Side-chain requirements of a minibinder against a DNA-binding domain

The surface covered by the binder combined a hydrophobic helical patch, neighbouring strands and loops, and a rim rich in lysine. It belonged to a Bacteroidota protein containing a methylated-DNA-[protein]-cysteine S-methyltransferase DNA-binding domain. All structures and outcomes described here were predicted by computation, and none was checked by experiment.

Target sequence: MSKKKTWREKLNEFKEKTHVITPEWEEKLGKGKILIPKALDIERLINNTEKGELLTNDIIREILAKEKKVKVTAAIPTGIYLKIIALAAEEERPIQKDNITPYWRVLKPDGSINIKYPGGAEIQMALLESEGHSIEHGQGKRPPKIISFENKLKTNF

Starting minibinder, 94 residues: SEKEEKEFEELFEPLSKSEKAREALYEFGEDVGPLLEDPKERKRYMKLLEAVKKYAKDPKKFKKALRKLIDFIKDLTGSISYADFLEFFIILAN

Predicted starting complex, target first:
């Protein structure tokens, strides 16, 4: 049977690309290029955080757009690569222990956790609490949110 | 929600009218399939993708199939909106 690829191996297959924003979309997005980021560049930003620091999807997108001198970083690849980064990190935990990519520090733009990461909300809440964050539990189907998360965002790299 | 319904309508309209946008959706959809480890999940996903392709010229069936496919991908990532799909597919179509 063929060898099953690890999440790390799949992550390395995603290449950086840029596209020119077409005239029909310039009103919404502006003039310039859109970046499809390299997944490893997203992971690098996450690994440059310290305990107590947070990121969001949109901050990652903004930082990469500035680094690559493009108008915007594409949201869909960024979201997919974040999920794969979390899967790769947890796949590697048996060997690397606490030295895995700290994907739990990446929140949705509104400060809520992403319940679709490995282990769901419970594991992410425990990791974030262990790093000194306080969590507001949502009502109904709303995901938990980090209290005062804006004060913890890392915006310079 | 009302905001999400508006965003889905804005995604649906250009996909219903533009073959280039649909081709970008199909290409992206084919790239997502191999990333699903669970064979049952992958099979379910591929059925959703094929339904979207099959009903490209039937607006009512296309809209229903599109919503199911996009919702599957949103659920997989947990962080993507309908507006994000519109941005991505329209730009890639060119």
């Amino acid at each position: 049977m063929s060898k099953k690829k690890t999440w790390r191996e799949k992550l390395n297959e995603f290449k950086e690309k840029t596209h020119v924003i077409t005239p029909e979309w310039e009103e919404k997005l502006g003039k310039g290029k859109i970046l499809i980021p390299k997944a490893l560049d997203i992971e690098r930003l996450i690994n440059n955080t310290e305990k107590g620091e947070l990121l969001t999807n949109d901050i990652i997108r903004e930082i990469l757009a500035k680094e690559k001198k493009v108008k915007v970083t594409a949201a869909i690849p960024t979201g997919i690569y974040l999920k794969i980064i979390a899967l790769a990190a947890e796949e590697e935990r048996p060997i690397q222990k606490d030295n895995i990519t700290p994907y739990w520090r990446v929140l949705k733009p509104d400060g809520s956790i992403n319940i679709k990461y490995p282990g769901g909300a419970e594991i992410q809440m425990a990791l974030l609490e262990s790093e000194g964050h306080s969590i507001e539990h949502g009502q109904g189907k709303r995901p938990p949110k980090i209290i005062s998360f804006e004060n913890k965002l890392k915006t310079n790299f | 929600s009302e905001k999400e319904e508006k965003e889905f309508e804005e995604l649906f309209e250009p996909l219903s009218k533009s073959e280039k946008a649909r081709e970008a959706l199909y290409e992206f959809g084919e790239d997502v399939g191999p990333l699903l480890e669970d064979p049952k999940e992958r099979k379910r996903y591929m059925k959703l993708l094929e339904a979207v392709k099959k009903y490209a010229k039937d607006p009512k069936k296309f809209k229903k199939a599109l919503r199911k496919l996009i919702d599957f991908i949103k659920d997989l990532t947990g962080s993507i909106s309908y507006a994000d799909f519109l941005e991505f597919f329209i730009i890639l179509a060119n």

In the starting model, binder residues Phe28, Ile80, Asp84, Phe85 and Phe88 gathered around the target's Ile76. Around this centre, binder Glu37, Asp75 and Glu87 formed salt bridges with target Lys4, Lys116 and Arg61, respectively. Each mutant was made from, and compared with, the current lead, initially this design.

The first mutant had valine in place of binder Ile80 and tyrosine in place of Phe88, a pair predicted to be harmless. The smaller valine kept contact with target Ile76 but lost Gly79, while tyrosine lay against target Ile36, Ile76 and Pro77 just as phenylalanine had. Neither mutation was carried forward.

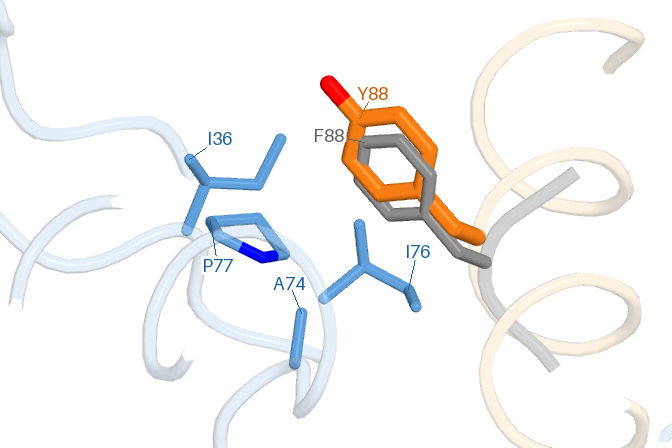
Tyrosine (orange) in place of binder Phe88 (gray), with target Ile36, Ala74, Ile76 and Pro77 (blue). Only one of the repeated predictions is pictured each time, with dashes for its possible hydrogen bonds; a bond that most other predictions lack is treated as absent in the text.

With valine in place of Leu35, the modelled interface deteriorated. Leucine had reached from the binder's second helix to target Ile84. Valine is shorter and less suited to helices, either of which might have mattered, but the mutant could not be placed reliably on the target.

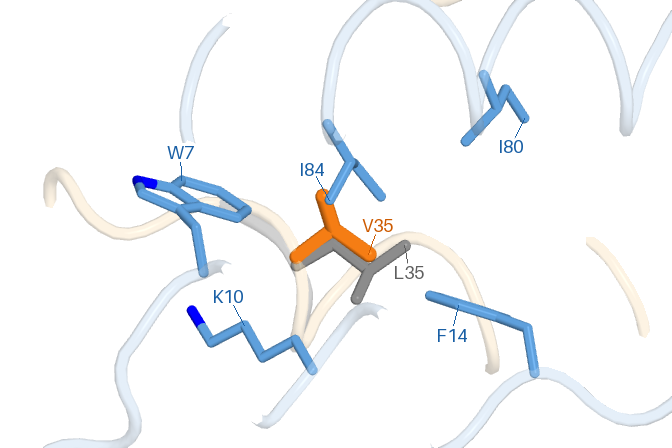
Valine in place of binder Leu35, overlaid on the earlier pose, near target Trp7, Ile80 and Ile84.

Phenylalanine in place of Asp84 was predicted to be harmful. The aspartate, in the fifth helix, had rested against target Ala75 and Ile76. A bulky ring may not have fitted there, although no dependable binding geometry emerged to confirm this.

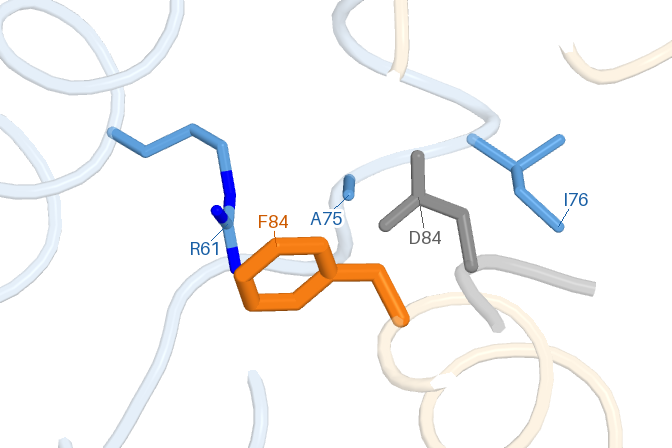
Phenylalanine in place of binder Asp84, with target Arg61, Ala75 and Ile76.

Aspartate in place of Glu37, together with tyrosine in place of Phe85, made the modelled interface worse. Besides pairing with target Lys4, the loop glutamate had touched and hydrogen-bonded to target Trp7, while Phe85 had met target Ile76. A shortened acid or a hydroxyl in a nonpolar setting could have been responsible, but the mutant's placement was uncertain and the two effects were inseparable.

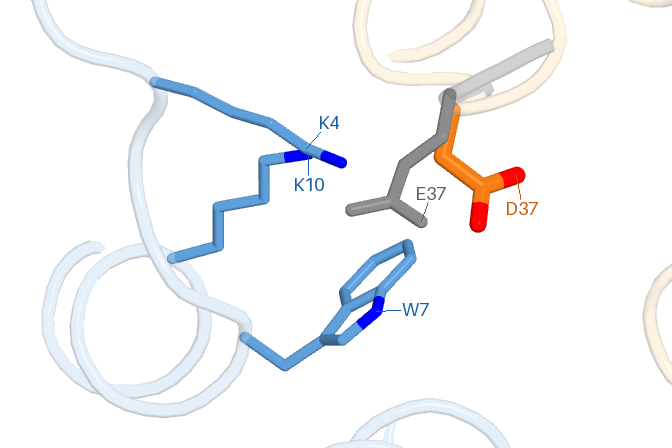
Aspartate in place of binder Glu37, overlaid on the earlier pose, with target Lys4, Trp7 and Lys10.

The modelled interface also deteriorated with leucine in place of Phe85, and again the complex was poorly defined. Hydrophobicity alone seemed insufficient beside target Ile76, where the flat phenyl ring may have fitted better. The starting design remained the current lead.

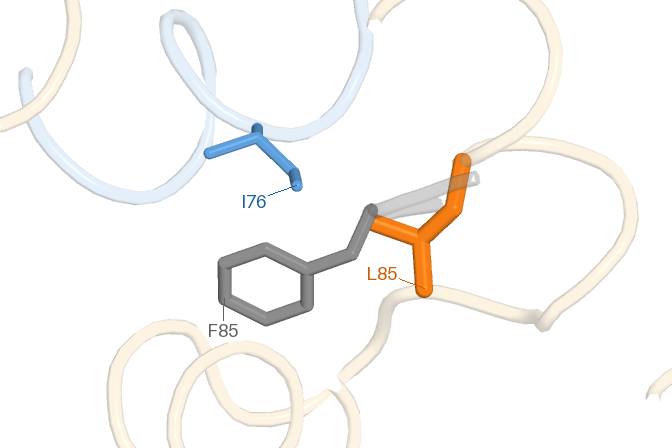
Leucine in place of binder Phe85, beside target Ile76.

Tyrosine in place of Thr77 improved the modelled interface greatly. Threonine, in the fourth helix, had touched target Gly79 and Ile80; tyrosine lay against target Ile80 and Lys83 and preserved a backbone hydrogen bond to Asn114. The larger side chain plausibly covered the lysine's hydrocarbon stem while offering a polar tip. Elsewhere, binder Glu37 exchanged its hydrogen bond to target Trp7 for a salt bridge with Lys10, and binder Asp75 gained a backbone hydrogen bond to target Lys116. This mutant became the current lead.

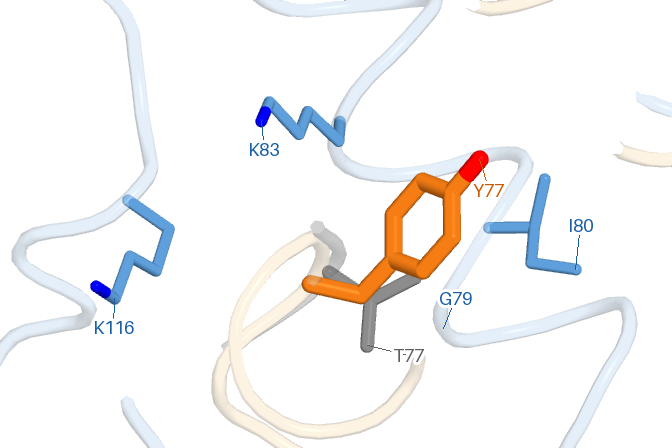
Tyrosine in place of binder Thr77, with target Gly79, Ile80, Lys83 and Lys116.

Tryptophan in place of the adjacent Leu76 was predicted to be very harmful. A backbone hydrogen bond to target Lys83 gave way to packing against that lysine, which binder Tyr77 no longer touched. Hydrogen bonds from binder Asp75 and Ser79 to target Lys116 and Asn57 also disappeared. The large indole appeared to have won its contact at its neighbours' expense.

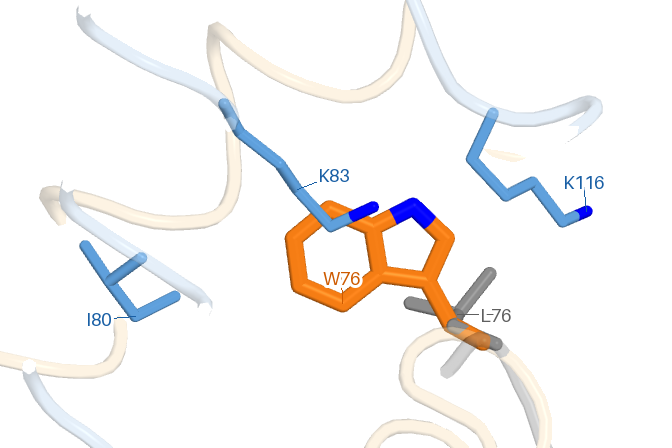
Tryptophan in place of binder Leu76, with the earlier binder overlaid on the new pose, near target Ile80, Lys83 and Lys116.

When aspartate in place of binder Ile80 was combined with tyrosine in place of Phe88, the modelled interface deteriorated sharply. Isoleucine had touched target Ile76, whereas aspartate found no lasting partner. The ring at position 88 kept target Pro77 but traded Ile76 for Ile36. Binder Glu37 lost both salt bridges, and Tyr77 its bond to target Asn114. Because Tyr88 had been tolerated earlier, a charge beside the hydrophobic patch was the likelier cause, though it was never tested alone.

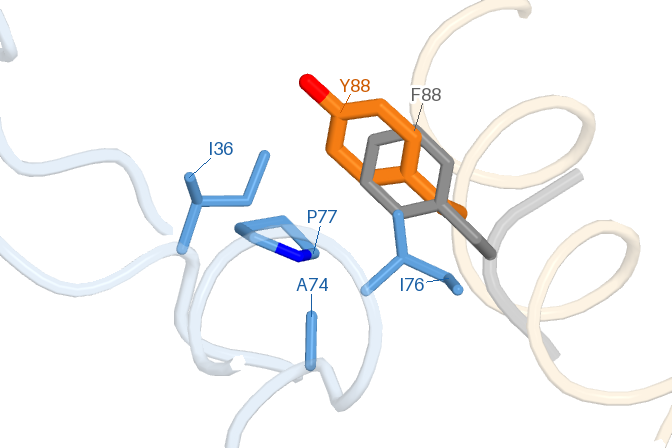
Tyrosine in place of binder Phe88, with target Ile36, Ala74, Ile76 and Pro77.

A mutant with tyrosine in place of Ile91 gave a poorer modelled interface. The ring retained isoleucine's contacts with His19 and Ile34 on the target's strands and added Ile36, so the contacts did not explain the decline.

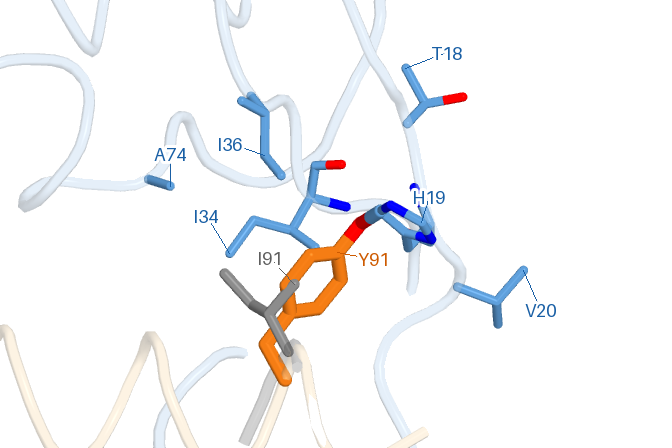
Tyrosine in place of binder Ile91, near target His19, Ile34 and Ile36.

Glutamine in place of Asn94 was predicted to be helpful. At the binder's C-terminus, asparagine had simply touched target Thr22, whereas glutamine also hydrogen-bonded to it. The extra methylene probably brought the amide within reach. Gln94 joined Tyr77 in the current lead.

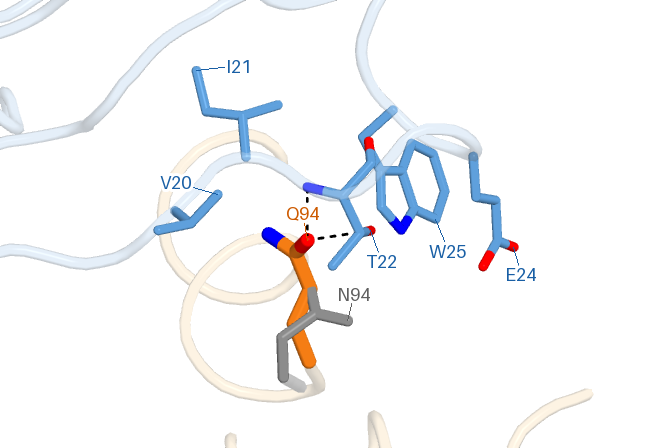
Glutamine in place of binder Asn94, near target Thr22, Glu24 and Trp25.

With phenylalanine in place of Tyr77, the modelled interface deteriorated severely. The ring still met target Ile80 and Lys83, and the backbone bond to Asn114 survived. Since only the hydroxyl had been removed, it appeared important to tyrosine's advantage, for reasons the contacts did not reveal.

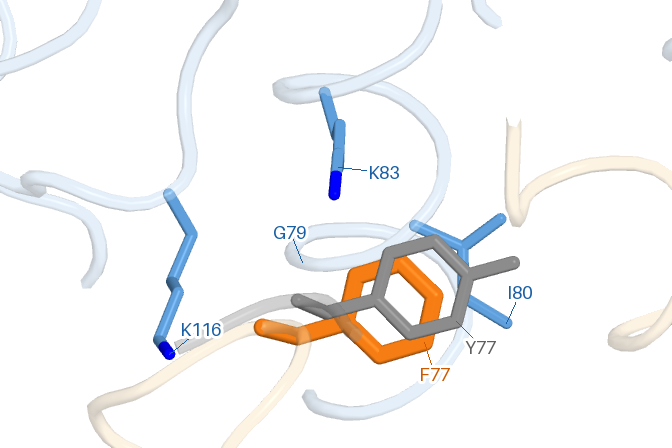
Phenylalanine in place of binder Tyr77, with target Gly79, Ile80, Lys83 and Lys116.

Lysine in place of Glu37 was predicted to be strongly harmful. The new side chain still lay against target Lys4 and Trp7, but the salt bridges to Lys4 and Lys10 were gone. Reversing the charge had presumably turned attraction into repulsion.

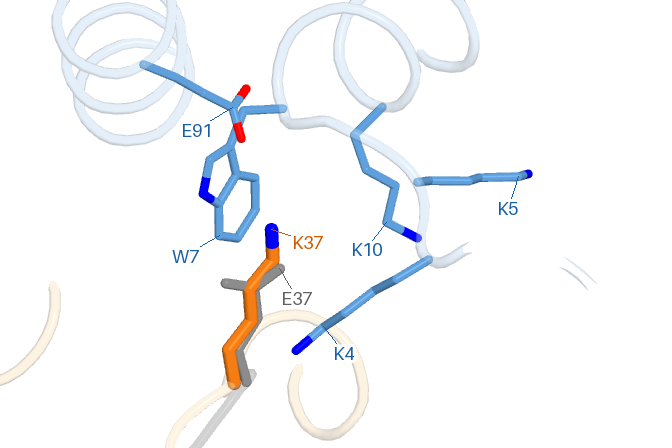
Lysine in place of binder Glu37, near target Lys4, Trp7 and Lys10.

Phenylalanine in place of binder Ile80 left the modelled interface about as good as before. The ring added target Ala75 and Gly79 to the existing contact with Ile76, and the binder made new contacts with target His19, Trp25 and Leu29. Losses may have offset these gains: binder Glu37 gave up its packing against target Lys4 and its bridge to Lys10, and binder Tyr77 its bond to target Asn114. The current lead stayed unchanged.

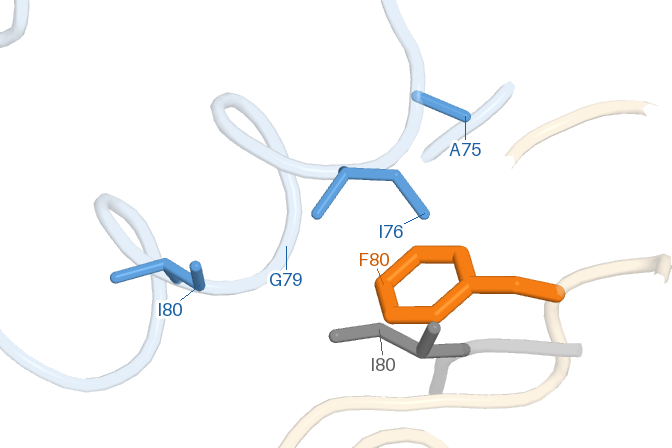
Phenylalanine in place of binder Ile80, with target Ala75, Ile76, Gly79 and Ile80.

Phenylalanine in place of both Ser79 and Ile80 of the binder improved the modelled interface. Serine had hydrogen-bonded to target Asn57 and touched Lys108; Phe79 spread across target Asn57, Gly79, Leu82, Lys108, Asn114 and Tyr117. Its loop neighbour Phe80 covered target Ile76, Gly79 and Ile80. Binder Glu10 gained a salt bridge with target Lys28, while Glu37 suffered the same losses as in the preceding mutant. As Phe80 alone had been neutral, the gain pointed to Phe79 filling space that serine left empty, although it may have needed Phe80 beside it. Both mutations entered the current lead.

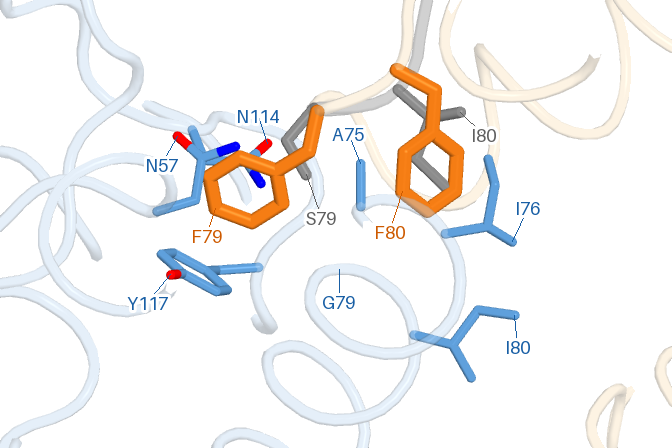
Phenylalanines in place of binder Ser79 and Ile80, near target Asn57, Ile76, Gly79, Asn114 and Tyr117.

Valine in place of Leu35, repeated in this background, was again predicted to be harmful. Leucine had spanned target Trp7 and Ile84, but valine reached only Trp7, supporting the idea that length mattered here.

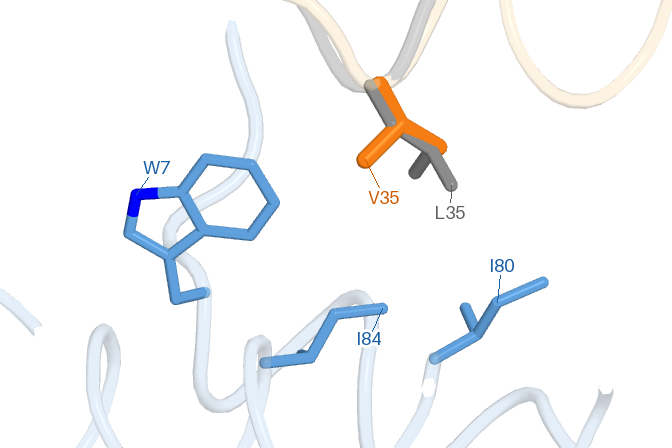
Valine in place of binder Leu35, with target Trp7, Ile80 and Ile84.

The best design of the series therefore carried Tyr77, Phe79, Phe80 and Gln94. Its interface was modelled with confidence and ranked far above that of the starting design.

Final sequence: SEKEEKEFEELFEPLSKSEKAREALYEFGEDVGPLLEDPKERKRYMKLLEAVKKYAKDPKKFKKALRKLIDFIKDLYGFFSYADFLEFFIILAQ

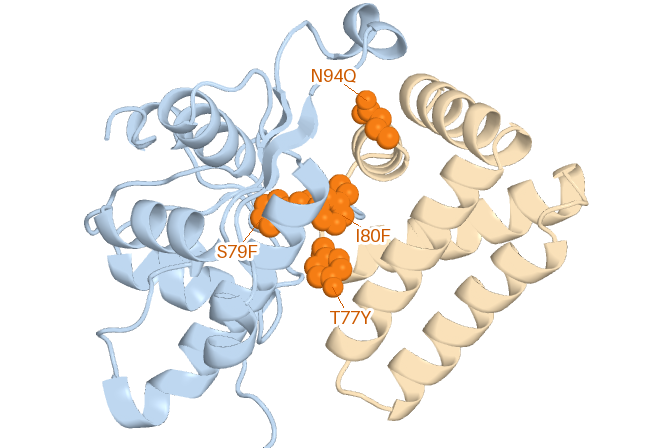
The final complex, with the target in pale blue, the binder in pale orange and the side chains that differ from the start as orange spheres.

Overall, the predictions favored a binder that surrounded target Ile76 with the nonpolar rings of Phe28, Phe85 and Phe88, plus a hydrophobic residue at position 80, where size was flexible. They favored tyrosine, complete with its hydroxyl, at binder position 77 against target Ile80 and Lys83, and phenylalanine at position 79, alongside Phe80, reaching toward target Leu82 and Tyr117. At the margins, the preferred binder residues were leucine at 35, glutamate at 37 facing the target's lysines, and glutamine at 94 bonding to target Thr22. The models argued against bulky aromatics at binder positions 76, 84 and 91, valine at 35, leucine at 85, a positive charge at 37 and, less certainly, a negative charge at 80.